# Nanobody mutations against neutrophil activating peptide 2

The target is a variant of human neutrophil activating peptide 2: DSDLYAELRCLCIKTTSGIHPKNIQSLEVIGKGTHCNQVEVIATLKDGRKICLDPDAPRIKKIVQKKLAGDESAD

The starting nanobody, numbered sequentially like the target: QVQLVESGGGLVQPGGSLRLSCAASGFTFSSSLMAWFRQAPGKEREGVSWLDADGSVTTYVDSVKDRFTISRHNANNTVYLQMNMLKPEDTAIYYCAADDSDYGIKYEEQFAYWGQGTQVTVSS

A model of the two together, with the target as the first chain:
């Protein structure tokens, strides 16, 4: 509960929806919690950098859905 | 070459004010996420404040909220940290940092460019 502790530890300041899925090495979806009252979508790029994606953008939702489906499938 | 040069540090009494400046060159300043970090003696370096490329989104660590203000002037390639109501706990080397992407996470490992730091000492 961030109100009780006067602390917000969100990782993201600003988000983008302009990413090519082939540049993404992995995705992490972080739900709301005591550290942050927003859903965060973090992409780790193939060069190791981490960027923040807009969880509400339809394009990002598609990318997340596709990556989650791939994680559950046998290749 | 990328350069970030901090200035404005010094010795100040508790309750006093300082304004830090960071002059930037060698990269596209107007599209970069800017931040201030600080490192107190014997402690890990911590984030203090972050400012997006157009200056519209700011964030502060809780211990400096309502006392510190980050701002930027893109025409001069300069970011500022106005520090008011300074406390001995604010004593640290203050570093300016930049990331090429306005969408990076707040962790210091994400930031590609760093200044050499400017010392701020708050004591009587």
């Amino acid at each position: 509960d961030s109100d009780l502790y006067a602390e917000l530890r969100c990782l993201c300041i600003k988000t983008t929806s302009g990413i090519h899925p082939k540049n993404i090495q992995s995705l992490e979806v972080i739900g709301k919690g005591t550290h942050c009252n927003q859903v965060e979508v973090i992409a780790t790029l193939k060069d190791g950098r981490k960027i923040c994606l807009d969880p509400d953008a339809p394009r990002i939702k598609k990318i997340v859905q596709k990556k989650l489906a791939g994680d559950e499938s046998a290749d | 070459q990328v350069q970030l040069v901090e200035s404005g540090g010094g010795l100040v009494q508790p309750g006093g004010s300082l304004r830090l400046s960071c002059a930037a060159s060698g990269f596209t300043f107007s599209s970069s996420l800017m931040a201030w970090f600080r490192q107190a003696p014997g402690k890990e370096r911590e984030g203090v404040s972050w400012l997006d490329a157009d200056g519209s989104v700011t964030t502060y660590v809780d211990s400096v909220k309502d006392r510190f203000t980050i701002s930027r002037h893109n025409a001069n390639n300069t970011v500022y940290l106005q520090m008011n109501m300074l406390k001995p706990e604010d004593t640290a080397i203050y570093y300016c940092a930049a990331d090429d992407s306005d969408y990076g996470i707040k962790y210091e490992e994400q930031f590609a460019y760093w200044g050499q730091g400017t010392q701020v000492t708050v004591s009587s």

All structures here are models, and the effects on binding are computed estimates that no experiment has checked.

## Step 1: Thr59Arg

Thr59Arg, in the binder's CDR2, is predicted to impair binding. The threonine only grazes target Ile13, and with arginine the model cannot place the nanobody reliably. A long, charged side chain may be hard to fit beside that hydrophobic residue. The starting design stays.

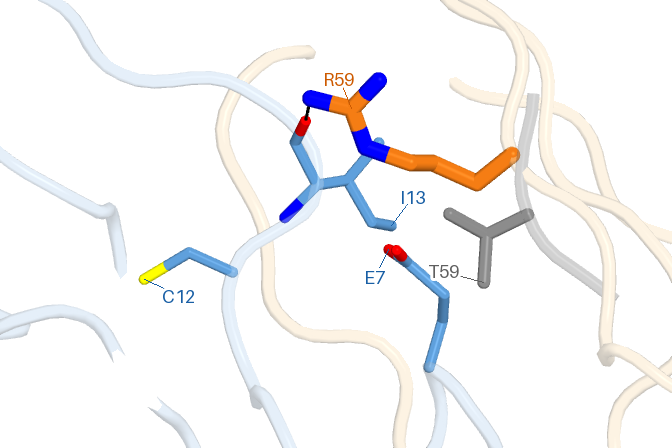
Thr59Arg near target Glu7, Cys12 and Ile13, with the old side chain in gray, the new one in orange and target residues in blue. Here and below, any dashes link polar atoms that lie close in one sampled model; the text counts only contacts that most of the models share.

## Step 2: Asp52His/Val57Leu

With Asp52His/Val57Leu, both in CDR2, predicted binding is greatly reduced. Binder Asp52 lies against target Lys14 and forms a salt bridge with it, while binder Val57 touches target Ile13. The variant has no dependable binding mode. Losing the negative charge is a plausible cause, though the two effects cannot be separated. Neither mutation is kept.

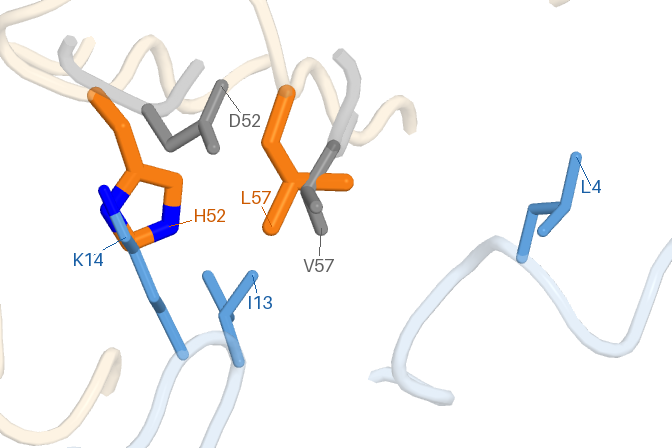
Asp52His/Val57Leu with target Leu4, Ile13 and Lys14.

## Step 3: Tyr103Trp/Ile105Asp

The CDR3 pair Tyr103Trp/Ile105Asp ranks far worse than the starting design and is dropped. Binder Tyr103 rests on target Lys14, Thr15 and Thr16 and makes a backbone hydrogen bond with Cys52. Binder Ile105 sits against target Leu11, Ile42 and Lys50. No convincing complex emerges for the variant. Putting a carboxylate on that largely hydrophobic patch is probably costly, and the bulkier tryptophan may contribute too.

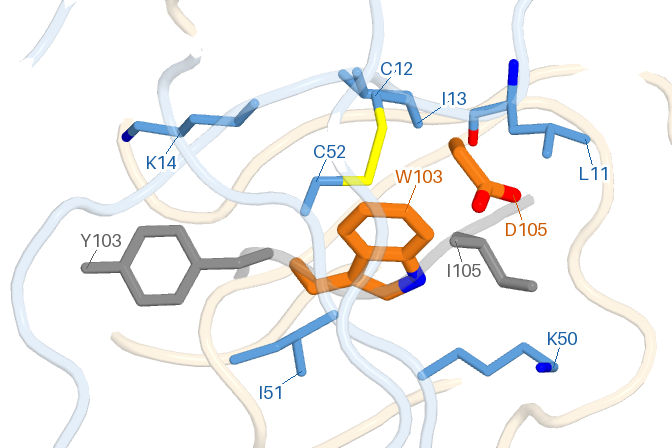
Tyr103Trp/Ile105Asp overlaid on the earlier design's pose, with target Leu11 to Lys14 and Lys50 to Cys52.

## Step 4: Gln110Asn

Gln110Asn, in CDR3, is predicted to improve binding greatly and becomes the best design so far. The glutamine touches target Lys50 and hydrogen-bonds to its backbone. Asparagine, one methylene shorter, keeps that bond but lies against target Arg49 instead.

Elsewhere, binder Ser101 gains a hydrogen bond to target Arg49, and binder Asp62 meets target Leu8. Binder Tyr103 leaves target Thr15 and Thr16 and touches Leu45, while binder Leu33 loses target Ile13. The shorter amide may let CDR3 settle more snugly along the strand carrying Arg49 and Lys50.

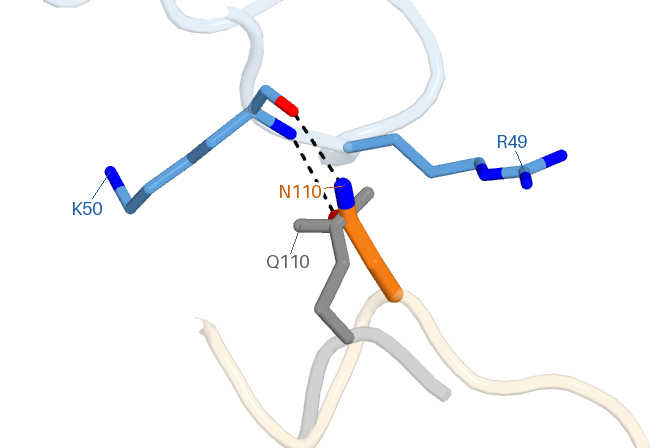
Gln110Asn beside target Arg49 and Lys50.

## Step 5: Asn110Asp

Asn110Asp is expected to hurt badly, so Asn110 stays. The asparagine's contacts with target Arg49 and the Lys50 backbone give way to an uncertain placement of the whole binder. Aspartate has nearly the same shape, and its charge might seem suited to these basic residues. However, it lacks the amide NH2, which suggests that this position needs to donate a hydrogen bond to the backbone.

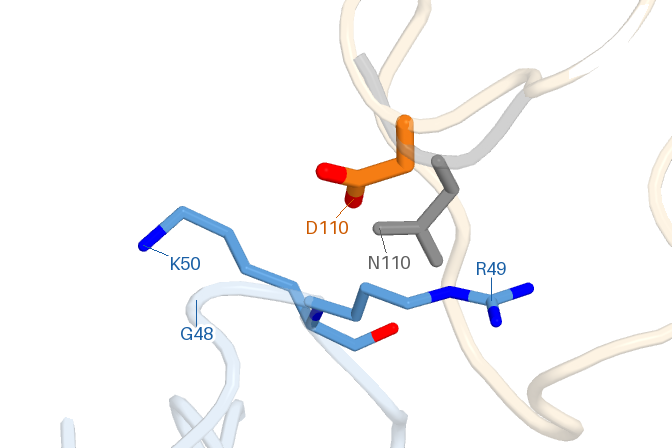
Asn110Asp superimposed on the earlier design's pose, with target Gly48, Arg49 and Lys50.

## Step 6: Gly104Leu/Lys106Gly

Gly104Leu/Lys106Gly, in CDR3, is predicted to be strongly deleterious and is set aside. Binder Gly104 pairs backbone to backbone with target Ile13 and Lys14. Binder Lys106 does the same with target Leu11, hydrogen-bonds to the backbones of Leu8 and Cys10, and lies against Cys10, Leu11 and Ile13. The variant finds no settled orientation. Leucine could crowd the close backbone pairing, while glycine at 106 removes side-chain contacts and loosens the loop; either might be enough.

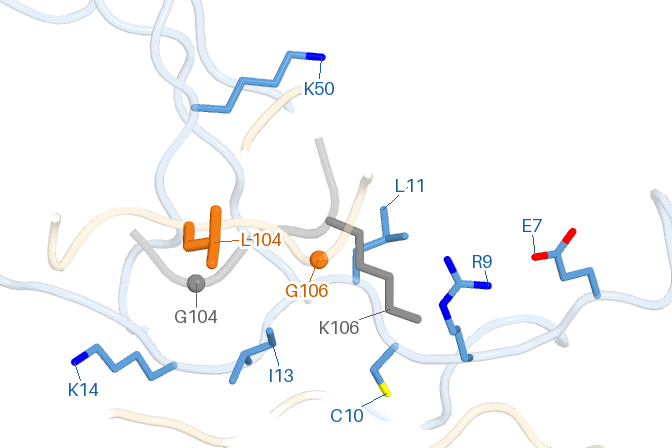
Gly104Leu/Lys106Gly with target Glu7, Arg9 to Leu11, Ile13, Lys14 and Lys50.

## Step 7: Ile105Tyr

Ile105Tyr leaves predicted binding essentially unchanged. Tyrosine covers the same target residues as isoleucine: Leu11, Ile42, Lys50 and Cys52. Binder Leu33, Asp102 and Tyr103 gain packing against target Ile13, Lys14 and Lys50, respectively. Meanwhile, binder Gly104 loses its backbone bond to target Lys14, binder Lys106 its packing against target Cys10, and binder Tyr107 its contact with target Lys50. The patch appears to accept a ring, with gains and losses roughly canceling. Ile105 is retained.

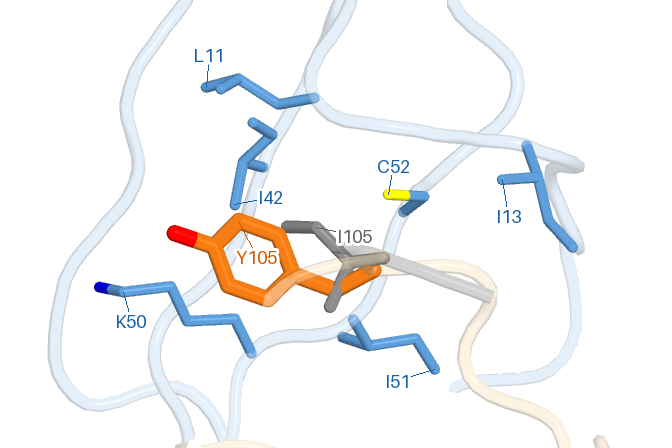
Ile105Tyr among target Leu11, Ile13, Ile42, Lys50, Ile51 and Cys52.

## Step 8: Asp52Tyr/Gly104Leu

Asp52Tyr/Gly104Leu ranks far worse than the best design so far and is discarded. Both original residues engage target Lys14, Asp52 through a salt bridge and Gly104 through the backbone, which also bonds to target Ile13. The model offers no trustworthy complex after the change. Lost charge and added bulk are both plausible causes, but neither mutation is tried alone.

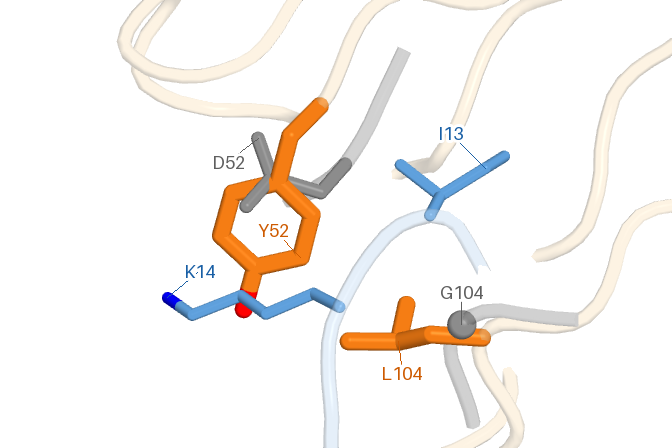
Asp52Tyr/Gly104Leu next to target Ile13 and Lys14.

## Step 9: Ser101Pro

Predicted binding is sharply reduced by Ser101Pro in CDR3, so the serine remains. It hydrogen-bonds to target Arg49, whereas the proline variant cannot be positioned with confidence. Proline removes both the hydroxyl and the backbone NH and restricts the chain's geometry, so it may distort the loop leading into binder residues 102 to 106.

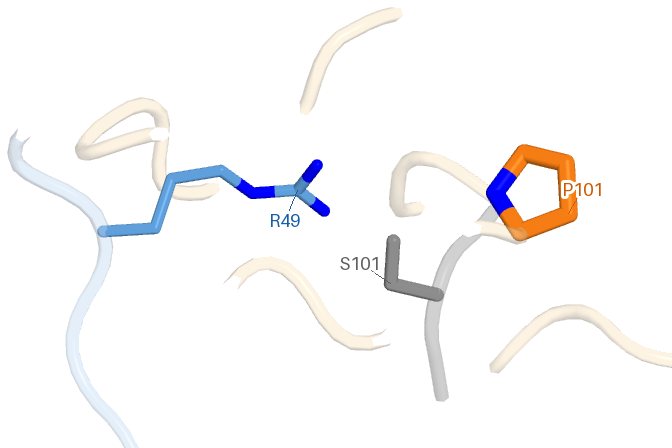
Ser101Pro laid over the earlier design's pose, with target Arg49.

## Step 10: Asn110Ser

Asn110Ser is predicted to impair binding severely and is not adopted. Asparagine touches target Arg49 and bonds to the Lys50 backbone; with serine, the binding mode is unresolved. A hydroxyl can donate a hydrogen bond, but this shorter side chain may not reach the backbone or cover the arginine.

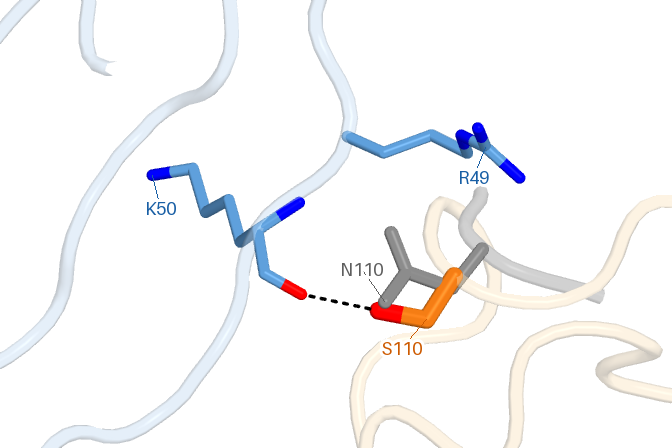
Asn110Ser near target Arg49 and Lys50.

## Step 11: Val57Tyr/Asp99Glu

Val57Tyr in CDR2 with Asp99Glu in CDR3 is predicted to be beneficial, and both join Asn110 in the best design so far. Valine touches only target Ile13, whereas the tyrosine ring spans Ile13 and Lys14. Glu99 gives up the aspartate's salt bridge with target Arg49 and makes no lasting contact, although binder Asp100 pairs with that arginine in this design.

The contact of binder Asp62 with target Leu8 also disappears, as do the hydrogen bonds from binder Ser101 to target Arg49 and from binder Lys106 to the target's Leu8 backbone. The ring's wider coverage may outweigh these losses, but neither mutation can be credited separately.

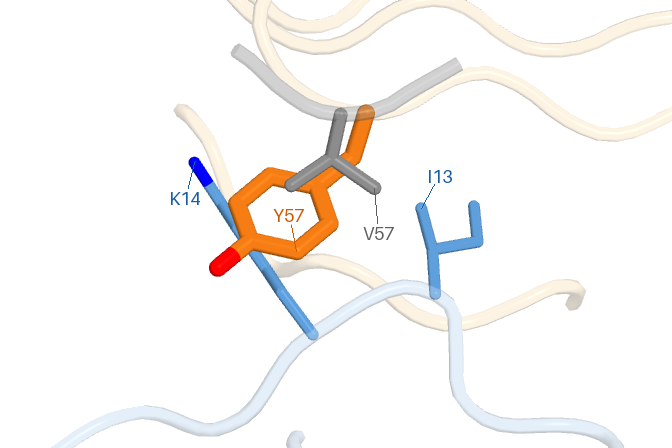
Val57Tyr against target Ile13 and Lys14.

## Step 12: Asn110Tyr

Asn110Tyr is expected to hurt greatly, and asparagine is kept. The fit against target Arg49 and the Lys50 backbone is replaced by an ill-defined complex. The ring is probably too large and holds its hydroxyl too far out. Together with glutamine, aspartate and serine, this points to a need for both the amide group and asparagine's length.

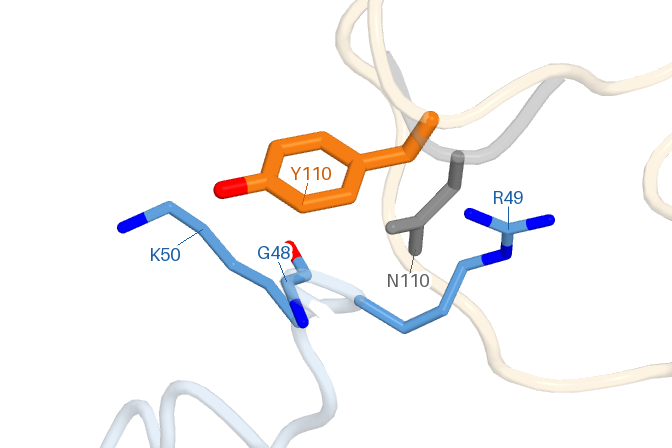
Asn110Tyr placed on the earlier design's pose, with target Gly48, Arg49 and Lys50.

## Step 13: Ala53Ser/Ile105Tyr

With Ala53Ser in CDR2 and Ile105Tyr in CDR3, predicted binding is reduced, and the pair is dropped. Neither residue at 53 makes steady contact with the target, and Tyr105 retains target Leu11, Ile42, Lys50 and Cys52. Binder Leu33 gains target Ile13, binder Lys106 gains target Cys12, and binder Tyr103 forms a backbone bond with target Cys52. Binder Gly104 again loses its bond to target Lys14, and binder Tyr107 leaves target Lys50.

Those losses also occur in the neutral step 7, so the contacts do not explain the decline. Either Ser53 or the changed background could matter.

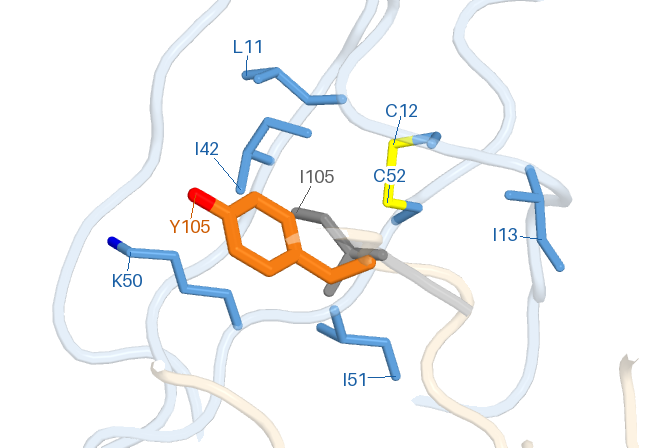
Ile105Tyr with target Leu11 to Ile13, Ile42 and Lys50 to Cys52.

## Step 14: Asp102Ser

Asp102Ser, in CDR3, ranks far worse, so Asp102 stays. The aspartate forms a salt bridge with target Lys14, and the serine variant yields no reliable arrangement of the two proteins. As the only mutation in this step, it suggests that the charge at 102 matters even with binder Asp52 still available to the same lysine.

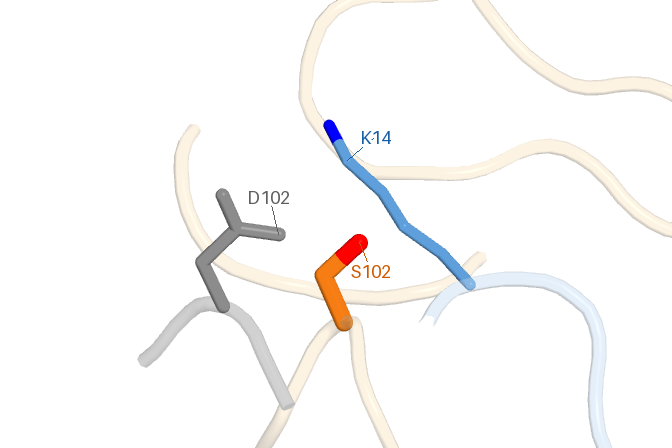
Asp102Ser beside target Lys14.

## Step 15: Thr58Ala/Ile105Tyr

Thr58Ala in CDR2 with Ile105Tyr is predicted to impair binding and is not carried forward. Position 58 has no persistent target contact before or after. Tyr105 keeps target Leu11, Lys50 and Cys52 but misses Ile42. Binder Leu33 and Tyr103 pick up target Ile13 and Lys50, respectively, and binder Ser101 regains its bond to target Arg49.

Binder Asp100 loses its salt bridge with that arginine, and the Gly104 bond to target Lys14 and Tyr107 contact with target Lys50 vanish again. These losses may explain the decline, though either mutation could be responsible.

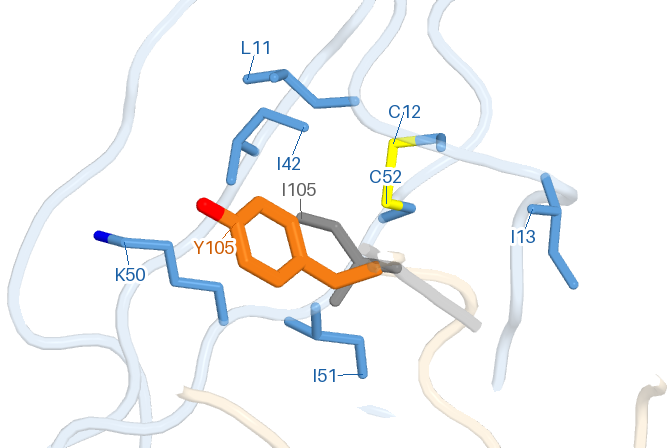
Ile105Tyr surrounded by target Leu11 to Ile13, Ile42 and Lys50 to Cys52.

## Step 16: Asp52Trp/Tyr107Glu

Asp52Trp in CDR2 with Tyr107Glu in CDR3 is predicted to be highly deleterious, and neither is kept. Binder Asp52 normally pairs with target Lys14, and binder Tyr107 leans on target Lys50. The variant's position on the target is uncertain. It gives up both a salt bridge and a ring contact, and a new negative charge near Lys50 apparently cannot compensate.

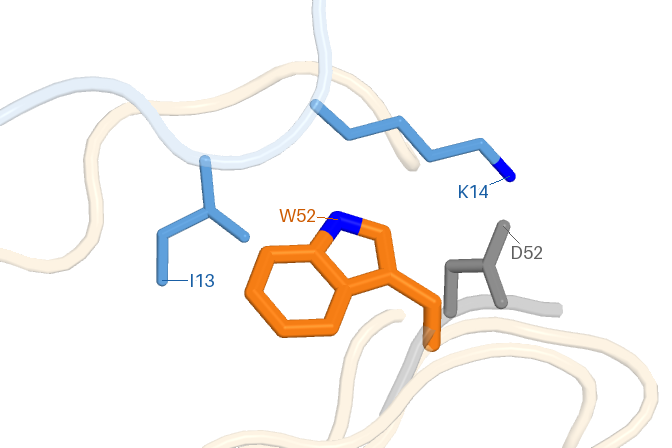
Asp52Trp with target Ile13 and Lys14.

## The final design

The best design overall comes from step 11 and carries Val57Tyr/Asp99Glu/Gln110Asn. It ranks far better than the start, and its modeled interface is moderately confident.

Its sequence is: QVQLVESGGGLVQPGGSLRLSCAASGFTFSSSLMAWFRQAPGKEREGVSWLDADGSYTTYVDSVKDRFTISRHNANNTVYLQMNMLKPEDTAIYYCAAEDSDYGIKYEENFAYWGQGTQVTVSS

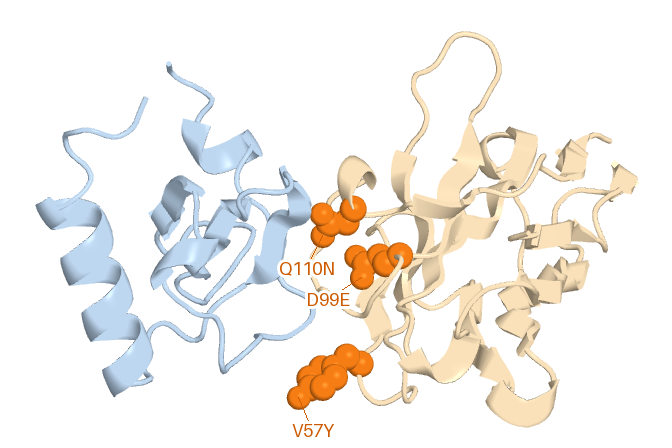
The whole final complex, with the target in pale blue, the binder in pale orange and side chains that differ from the start as orange spheres.

## What this target wants from a binder

The predictions favor a CDR3 that engages both the target's Cys10 to Lys14 loop and its Arg49 to Cys52 strand. Binder Gly104 and Lys106 supply backbone pairing with the loop, and Ile105 covers target Leu11, Ile42, Lys50 and Cys52. Tyrosine at 105 offers no predicted gain. Along the strand, the clearest preference is asparagine at binder position 110, bonded to the target's Lys50 backbone, with binder Tyr103 and Tyr107 packing nearby.

The models also favor carboxylates facing the target's basic residues: binder Asp52 and Asp102 at Lys14, and Asp100 at Arg49. Target Ile13 is covered by binder Trp50, Tyr57, Thr59 and Lys106, although the evidence for Tyr57 comes only with Glu99.

Single mutations argue against arginine at 59, proline at 101, serine at 102, and aspartate, serine or tyrosine at 110. Paired mutations suggest, less firmly, avoiding aromatic residues at 52, bulk at 104, a negative charge at 105 and removal of the side chain at 106.